# Shaping a nanobody against a putative RNA-binding protein

The starting design is a nanobody set against a putative RNA-binding protein from Actinomycetes, whose sequence here may represent a single domain. Every structure and every verdict on binding comes from computation, not measurement.

Target: MPAQLPSDAISVRVDSWTWAVRLFKTRSQAATACRSGHVRVNGTSAKAAQQVKAGDEVRVRVSGIERIVVVVKPITKRVSAVLAADCLQDNSPPQPPPELIASIPRRDRGAGRPTKRERRDLEKLRGLEP

Starting nanobody: EVQLVESGGGLVQPGGSLRLSCAASGFSISDSLMSWVRQAPGKGLEWIGRIGVLGTTNYNPSLESLVTISRDNSKNTLYLQMNSLRAEDTATYYCARVSDAGGTPWYYDGMDVWGQGTTVTVSS

Backbone model:
């Protein structure tokens, strides 16, 4: 019997997906951005409920920075930044934050690793759990 | 102590290839979102690309045909392969770890560990 992936739907609302991959901090901000014309799908302004699927190009404008991403995994639940990076192909022009200019290594900053739960979610996405 | 150390820079002829390494200590790159960034003399920083925990790579579109990011989790080492190098690729190359502390924008604003950089000079 062939393995069946959980139904993370073939598509997902663009407001949900952009929030899930952390392009917006909240679902409400994502929906508002869609209504304000700050979210485009495949070159046209997107309604909050518009469905996106793998291969769709999503452009968002957040705090003066434009993000250009292609959907890789149309996830419906919000994940960490680390996991979100595997759910999209980021074609954004580089806009480094001011900390990149300082060039001094930061040794004692907080964690940047997935939690045990996030690791399990990662493994489910890859199909690596027995 | 968390540290990144780049190596493999040097002088290379135009048209040549070079592989840079970034050795991580104090954390596992298998659990981290890792990036490469470069800075040409007198210029601002230019993002090259990143690799996610599941291996999904993302590249600056202007560099995508010239670079490949990979890693070897068993050696805790990140790599940048560069091909068909030109004088304009002369720069200091840095690896960095993206923090998941939740900033906006999430991947630009969250880099919390930087290497010291390795210098690549492309010249005849």
């Amino acid at each position: 019997m062939p393995a069946q992936l959980p139904s993370d739907a073939i598509s997902v609302r663009v407001d949900s997906w952009t929030w899930a991959v952390r392009l917006f901090k909240t679902r409400s901000q994502a929906a508002t951005a869609c209504r304000s014309g700050h979210v485009r799908v495949n070159g046209t302004s997107a309604k909050a409920a518009q469905q996106v699927k793998a291969g769709d190009e999503v452009r968002v404008r957040v705090s003066g920075i434009e993000r250009i991403v292609v959907v890789v995994k149309p996830i419906t639940k919000r994940v960490s930044a680390v996991l979100a990076a595997d759910c999209l192909q980021d074609n954004s022009p580089p806009q480094p934050p001011p900390e990149l200019i300082a060039s001094i290594p930061r040794r004692d900053r907080g964690a940047g690793r997935p939690t045990k739960r996030e690791r399990r979610d990662l493994e489910k996405l890859r199909g690596l759990e027995p | 102590e968390v540290q990144l150390v780049e190596s493999g820079g040097g002088l290379v002829q135009p048209g040549g290839s070079l592989r840079l390494s970034c050795a991580a200590s104090g954390f596992s790159i298998s659990d981290s979102l890792m990036s490469w960034v470069r800075q040409a003399p007198g210029k601002g920083l230019e993002w090259i690309g990143r690799i996610g925990v599941l291996g999904t790579t993302n590249y600056n579109p202007s560099l995508e045909s010239l670079v490949t990011i990979s890693r070897d989790n068993s050696k805790n080492t990140l790599y940048l392969q560069m091909n068909s190098l030109r004088a304009e690729d002369t720069a200091t190359y840095y690896c960095a770890r993206v923090s998941d502390a939740g900033g906006t924008p999430w991947y630009y604003d969250g880099m919390d560990v930087w290497g010291q950089g390795t210098t690549v000079t492309v010249s005849s």

Numbering is sequential along each chain and follows no antibody scheme. The nanobody's second binding loop, CDR2, lies along target Val82 to Asp90, with hydrogen bonds clustered on Asp86. Its third loop, CDR3, touches target Leu23, Asp90, Ser92 and Pro97, while its framework reaches target Pro94 and Ile101. All mutations are in the nanobody.

## CDR3 and the proline-rich stretch

Binder Trp106 rests on target Leu23, and binder Tyr107 on target Asp90 and Ser92. Does W106Y/Y107S strengthen or weaken the complex?

Prediction: It strengthens it, and both mutations carry forward. Tyr106 lies against target Arg22, Leu23 and Arg67, with hydrogen bonds to Val21, Arg67 and Gln95, the last from backbone to backbone. Ser107 touches target Gln95. The pose shifts, costing CDR2 some hydrogen bonds but bringing binder Trp47 onto target Asn91 through Pro93. The network around Tyr106 plausibly helps, though neither mutation is tested alone.

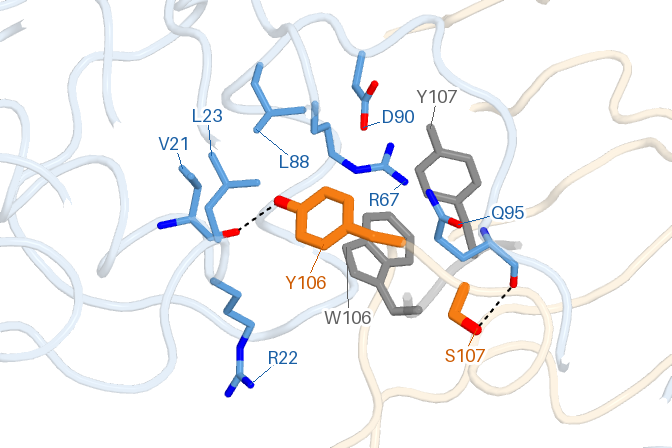
W106Y/Y107S, with old side chains gray, new ones orange and target residues blue, including Val21, Arg22, Leu23, Arg67 and Gln95. Here and below, any dashes link polar atoms that lie close in one sampled model; some don't hold up in repeat predictions, and the text doesn't count them.

Binder Tyr108 now lines target Pro94 through Pro97 and pairs backbones with Gln95, while binder Asp109 and Val113 have no lasting contacts. Which direction does binding move with Y108L/D109Y/V113W?

Prediction: Downward, so the variant is dropped. Leu108 keeps only target Pro97, Tyr109 reaches target Pro98, and Trp113 finds no steady partner. Losing the backbone bond at 108 and binder Trp47's contacts may outweigh the hydrogen bonds that CDR2 regains.

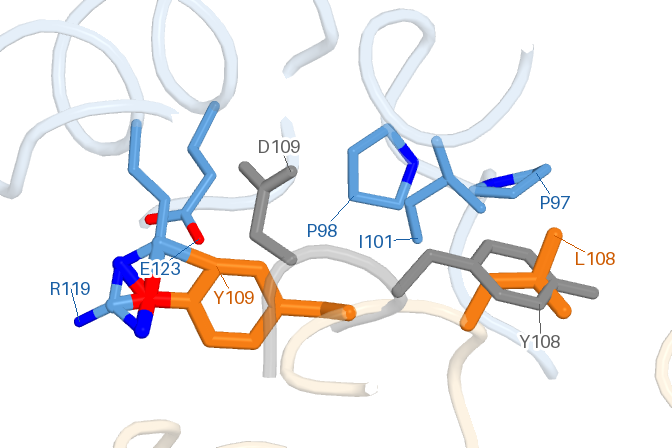
Y108L/D109Y near target Pro97, Pro98 and Ile101, with the old binder overlaid on the new pose.

Binder Ser107 touches target Gln95, the backbone partner of binder Tyr108. Would S107G/Y108P hurt how this binder sticks?

Prediction: Yes, badly, and no reliable pose emerges. Proline has no backbone NH to donate and glycine adds flexibility, so together they may undo the pairing with the target.

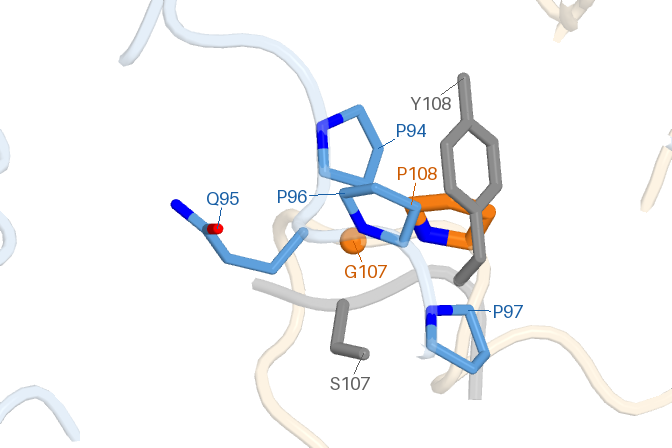
S107G/Y108P overlaid on the earlier pose, beside target Pro94 through Pro97.

## CDR2 and the flanks of CDR3

Binder Gly52 only grazes target Asp86. Would G52H count as an affinity-maturing change?

Prediction: Yes, modelled affinity rises, and G52H joins the best design so far. His52 sits against target Ala85, hydrogen-bonding to its backbone and to Asp86. Histidine seems to fill unused space with a polar ring, compensating for the bonds that binder Leu54 and Thr56 lose to target Asp86.

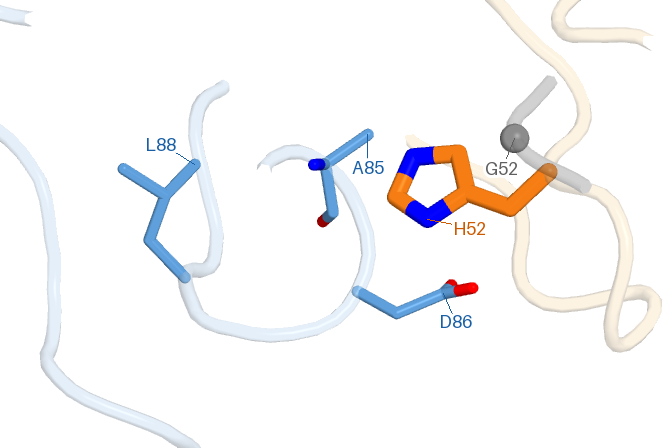
G52H beside target Ala85, Asp86 and Leu88.

Binder Ser28 has no stable contact, Tyr108 holds target Pro94 and Gln95, and binder Asp109 now touches target Pro97. Is S28T/Y108L/D109N predicted to strengthen or weaken binding?

Prediction: To weaken it greatly, leaving no trustworthy pose. Y108L has now appeared in two losing variants, which casts suspicion on it without isolating it.

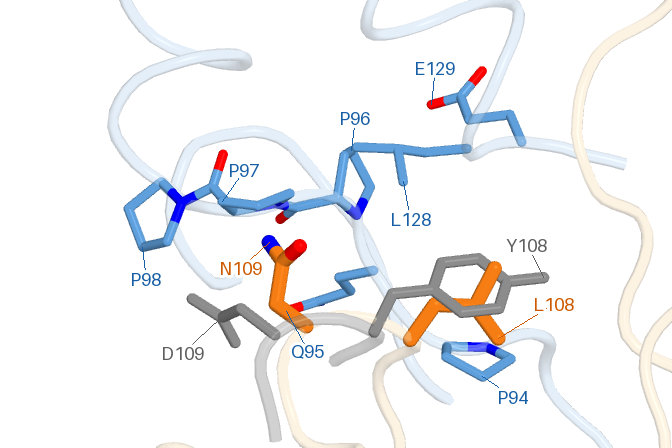
Y108L/D109N overlaid on the earlier pose, near target Pro94 through Pro98.

Binder Val53 contacts target Val82, binder Tyr59 brushes target Asn91, and binder Met111 leans on target Pro94. Does V53A/Y59L/M111F strengthen or weaken the complex?

Prediction: It strengthens it, and all three mutations stay. Ala53 nearly lets go of target Val82, Leu59 makes a backbone hydrogen bond to target Asn91, and Phe111 remains on target Pro94. Aromatic rings often stack well on proline, but the new bond could equally explain the gain.

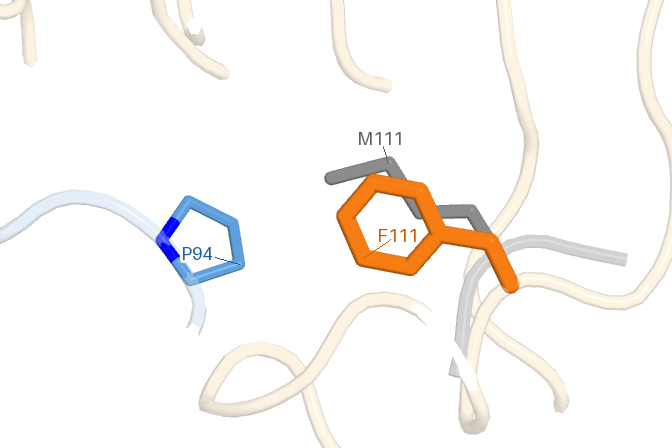
M111F beside target Pro94.

Binder Asp109 still lies against target Pro97. Which direction does binding move with D109E?

Prediction: It stays about flat, so aspartate is kept. Glu109 also touches target Pro97, suggesting that either acid fits. New contacts from binder Pro105 and Ser107 bring no clear benefit.

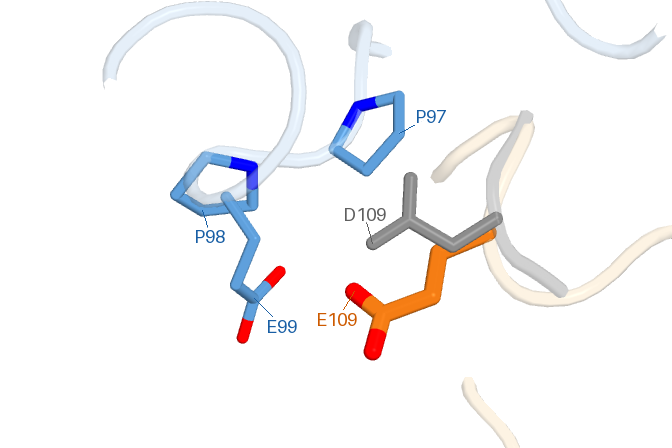
D109E near target Pro97, Pro98 and Glu99, with the old binder overlaid on the new pose.

Binder Thr104 scarcely reaches target Arg22 and Ala81. Would T104N mature affinity?

Prediction: Yes, computed affinity improves, and the mutation carries forward. Asn104 hydrogen-bonds to target Gln95, and binder Pro105 settles onto target Arg22 and Ala81, although binder His52 loses its bond to target Ala85. The amide probably reaches a partner that the shorter threonine cannot.

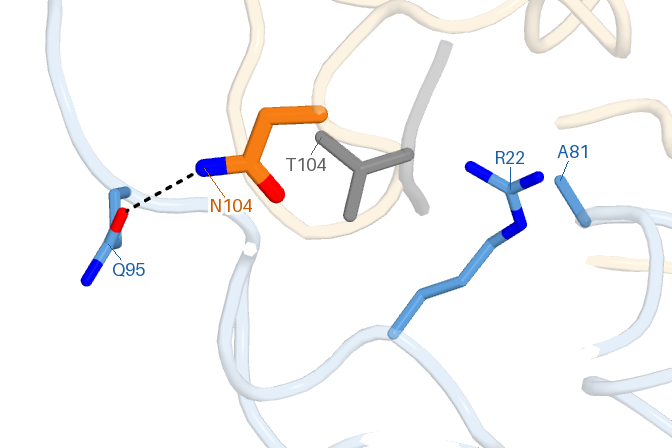
T104N among target Arg22, Ala81 and Gln95.

## Around target Asp86 and Asp90

Binder Asn58 sits against target Asp90, while binder Gly102 has no regular partner. Would N58I/G102N hurt binding?

Prediction: Yes, severely, and the nanobody cannot be placed with confidence. Isoleucine may suit the acidic neighbor poorly, or CDR3 may need glycine's flexibility; this variant cannot separate the two.

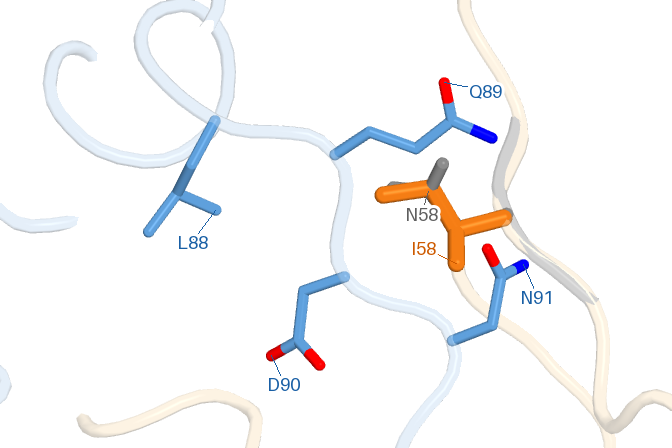
N58I overlaid on the earlier pose, beside target Leu88 through Asn91.

Binder Ser32 skims target Val82, and binder Leu54 touches target Asp86. Binder Arg50 forms a salt bridge with target Asp90 and hydrogen-bonds to its backbone. Is S32Y/R50N/L54Y expected to strengthen or weaken binding?

Prediction: To weaken it sharply, with no dependable pose. Uncharged asparagine cannot preserve the salt bridge, a likely cost, though the bulky tyrosines could also crowd the interface.

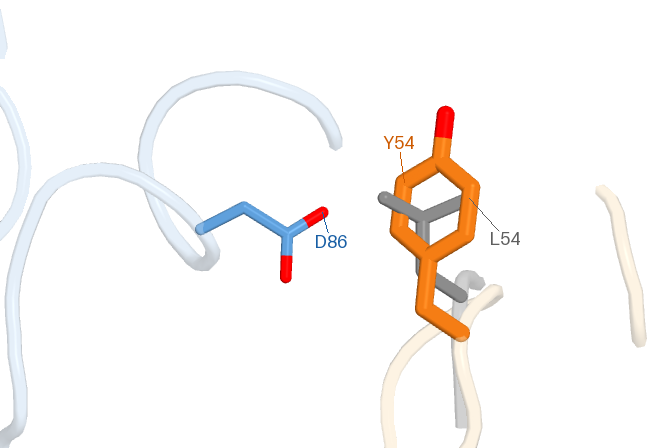
L54Y overlaid on the earlier pose, beside target Asp86.

Return to binder Asn58 and its contact with target Asp90. Does N58F alone strengthen or weaken the complex?

Prediction: It weakens it greatly. Phe58 meets target Gln89 and Asn91 instead, the pose shifts, and binder Asn104 loses its bond to target Gln95. Together with the isoleucine variant, this suggests that position 58 suits a compact polar side chain better than a hydrophobic one.

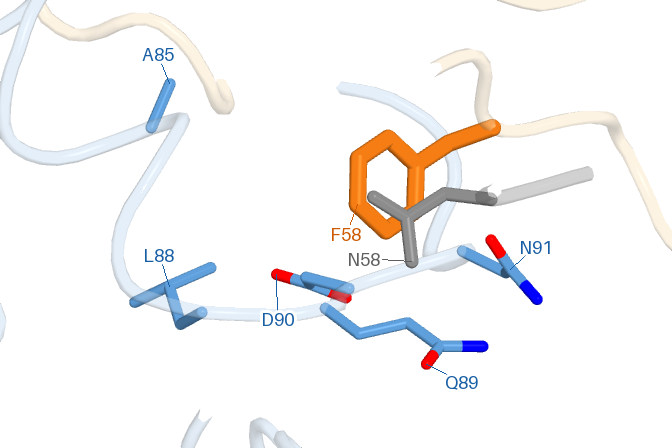
N58F among target Gln89, Asp90 and Asn91.

## CDR3 along target Gln95

Binder Ser107 now hydrogen-bonds to the backbone of target Gln95. Binder Tyr108 pairs with that backbone too and rests on target Pro94. Which direction does binding move with S107Y/Y108F?

Prediction: Steeply downward. Phe108 keeps the old contacts and adds target Pro96, while Tyr107 touches target Gln95 and Arg126 without serine's hydrogen bond. Binder Leu59, Asp100 and Asn104 also lose hydrogen bonds as the pose moves. Bulk at 107 looks the likelier cause, but the missing hydroxyl at 108 could contribute.

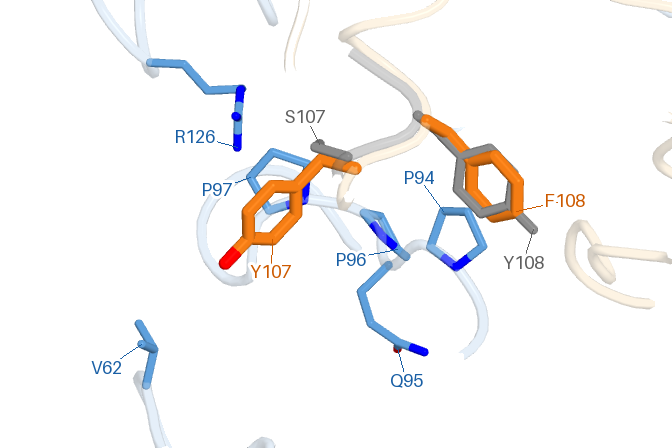
S107Y/Y108F near target Pro94, Gln95, Pro96 and Arg126, with the old binder overlaid on the new pose.

In the best design so far, Ser107 bonds to target Gln95 and binder Asp109 touches target Pro98. Would S107K/D109W hurt how the nanobody sticks?

Prediction: Yes, heavily. With no credible pose, there are no contacts to explain why. Both replacements are much larger and may not fit along this stretch.

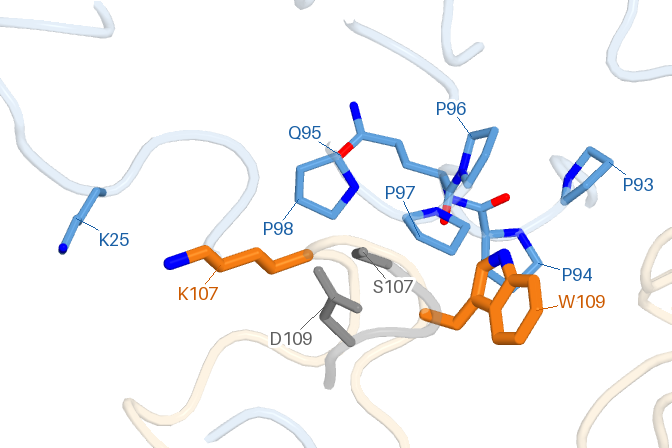
S107K/D109W overlaid on the earlier pose, near target Lys25 and Pro93 through Pro98.

With binder Asp109 on target Pro98 and T104N now in place, would D109E be affinity-maturing?

Prediction: No, expected affinity stays about level, and aspartate remains. Glu109 touches target Pro97 instead, and binder Asn104 loses its bond to target Gln95. Either acid again seems acceptable, and that bond may not be the whole explanation for the gain from T104N.

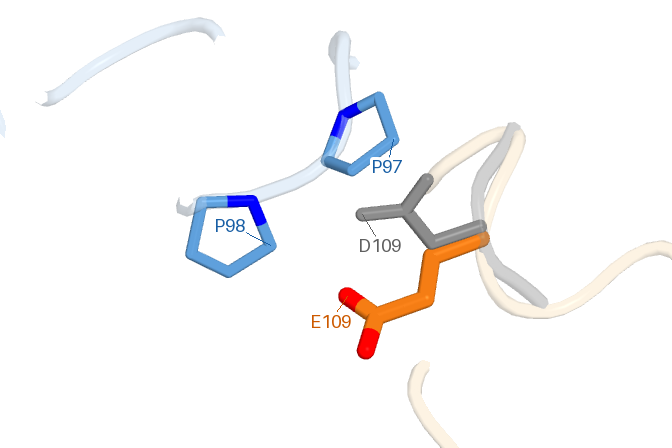
D109E beside target Pro97 and Pro98, with the old binder overlaid on the new pose.

Binder Tyr108 rests on target Pro94 and pairs backbones with Gln95. Is Y108P by itself predicted to strengthen or weaken binding?

Prediction: To weaken it drastically, with no convincing pose. Proline is therefore damaging even without S107G, probably because it removes the aromatic ring and the backbone NH while constraining the loop.

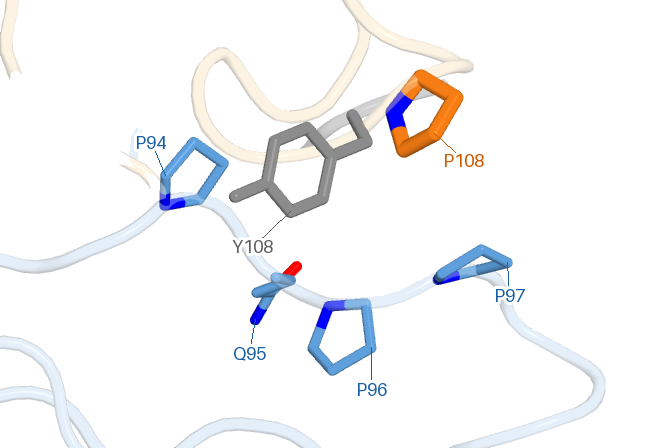
Y108P overlaid on the earlier pose, beside target Pro94 through Pro97.

## The whole interface

The best design overall carries G52H/V53A/Y59L/T104N/W106Y/Y107S/M111F. It is predicted to bind far better than the start, and its interface is modelled with confidence.

Final nanobody: EVQLVESGGGLVQPGGSLRLSCAASGFSISDSLMSWVRQAPGKGLEWIGRIHALGTTNLNPSLESLVTISRDNSKNTLYLQMNSLRAEDTATYYCARVSDAGGNPYSYDGFDVWGQGTTVTVSS

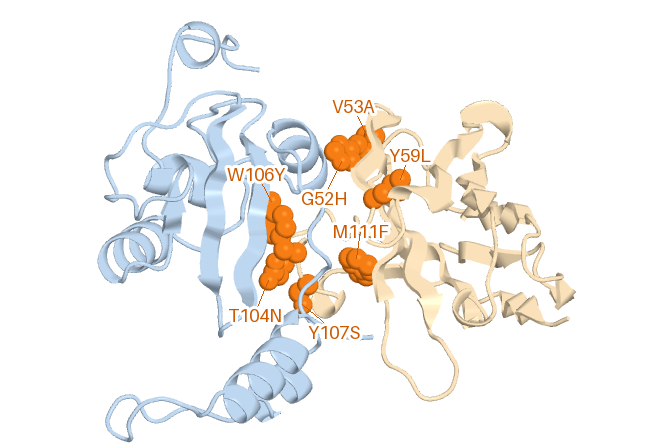
The final complex, with the target pale blue, the binder pale orange and side chains that differ from the start as orange spheres.

What does this target want from a binder? The predictions favor a CDR3 that pairs backbones with target Gln95 through binder positions 106 and 108. They favor tyrosine at both, a small hydrogen-bonding serine between them, an amide at 104 and either acid at 109. The rings of binder Trp47, Tyr108 and Phe111 gather on target Pro94, while binder Asp100 hydrogen-bonds to target Ser80 through Val82.

Opposite target Asp86 and Asp90, the predictions favor polar CDR2 side chains: histidine at 52, positively charged arginine at 50 and compact asparagine at 58. They argue most directly against proline at 108 and phenylalanine at 58. Variants with several mutations also warn, less conclusively, against bulk at 107 or 109, leucine at 108 and loss of the charge at 50.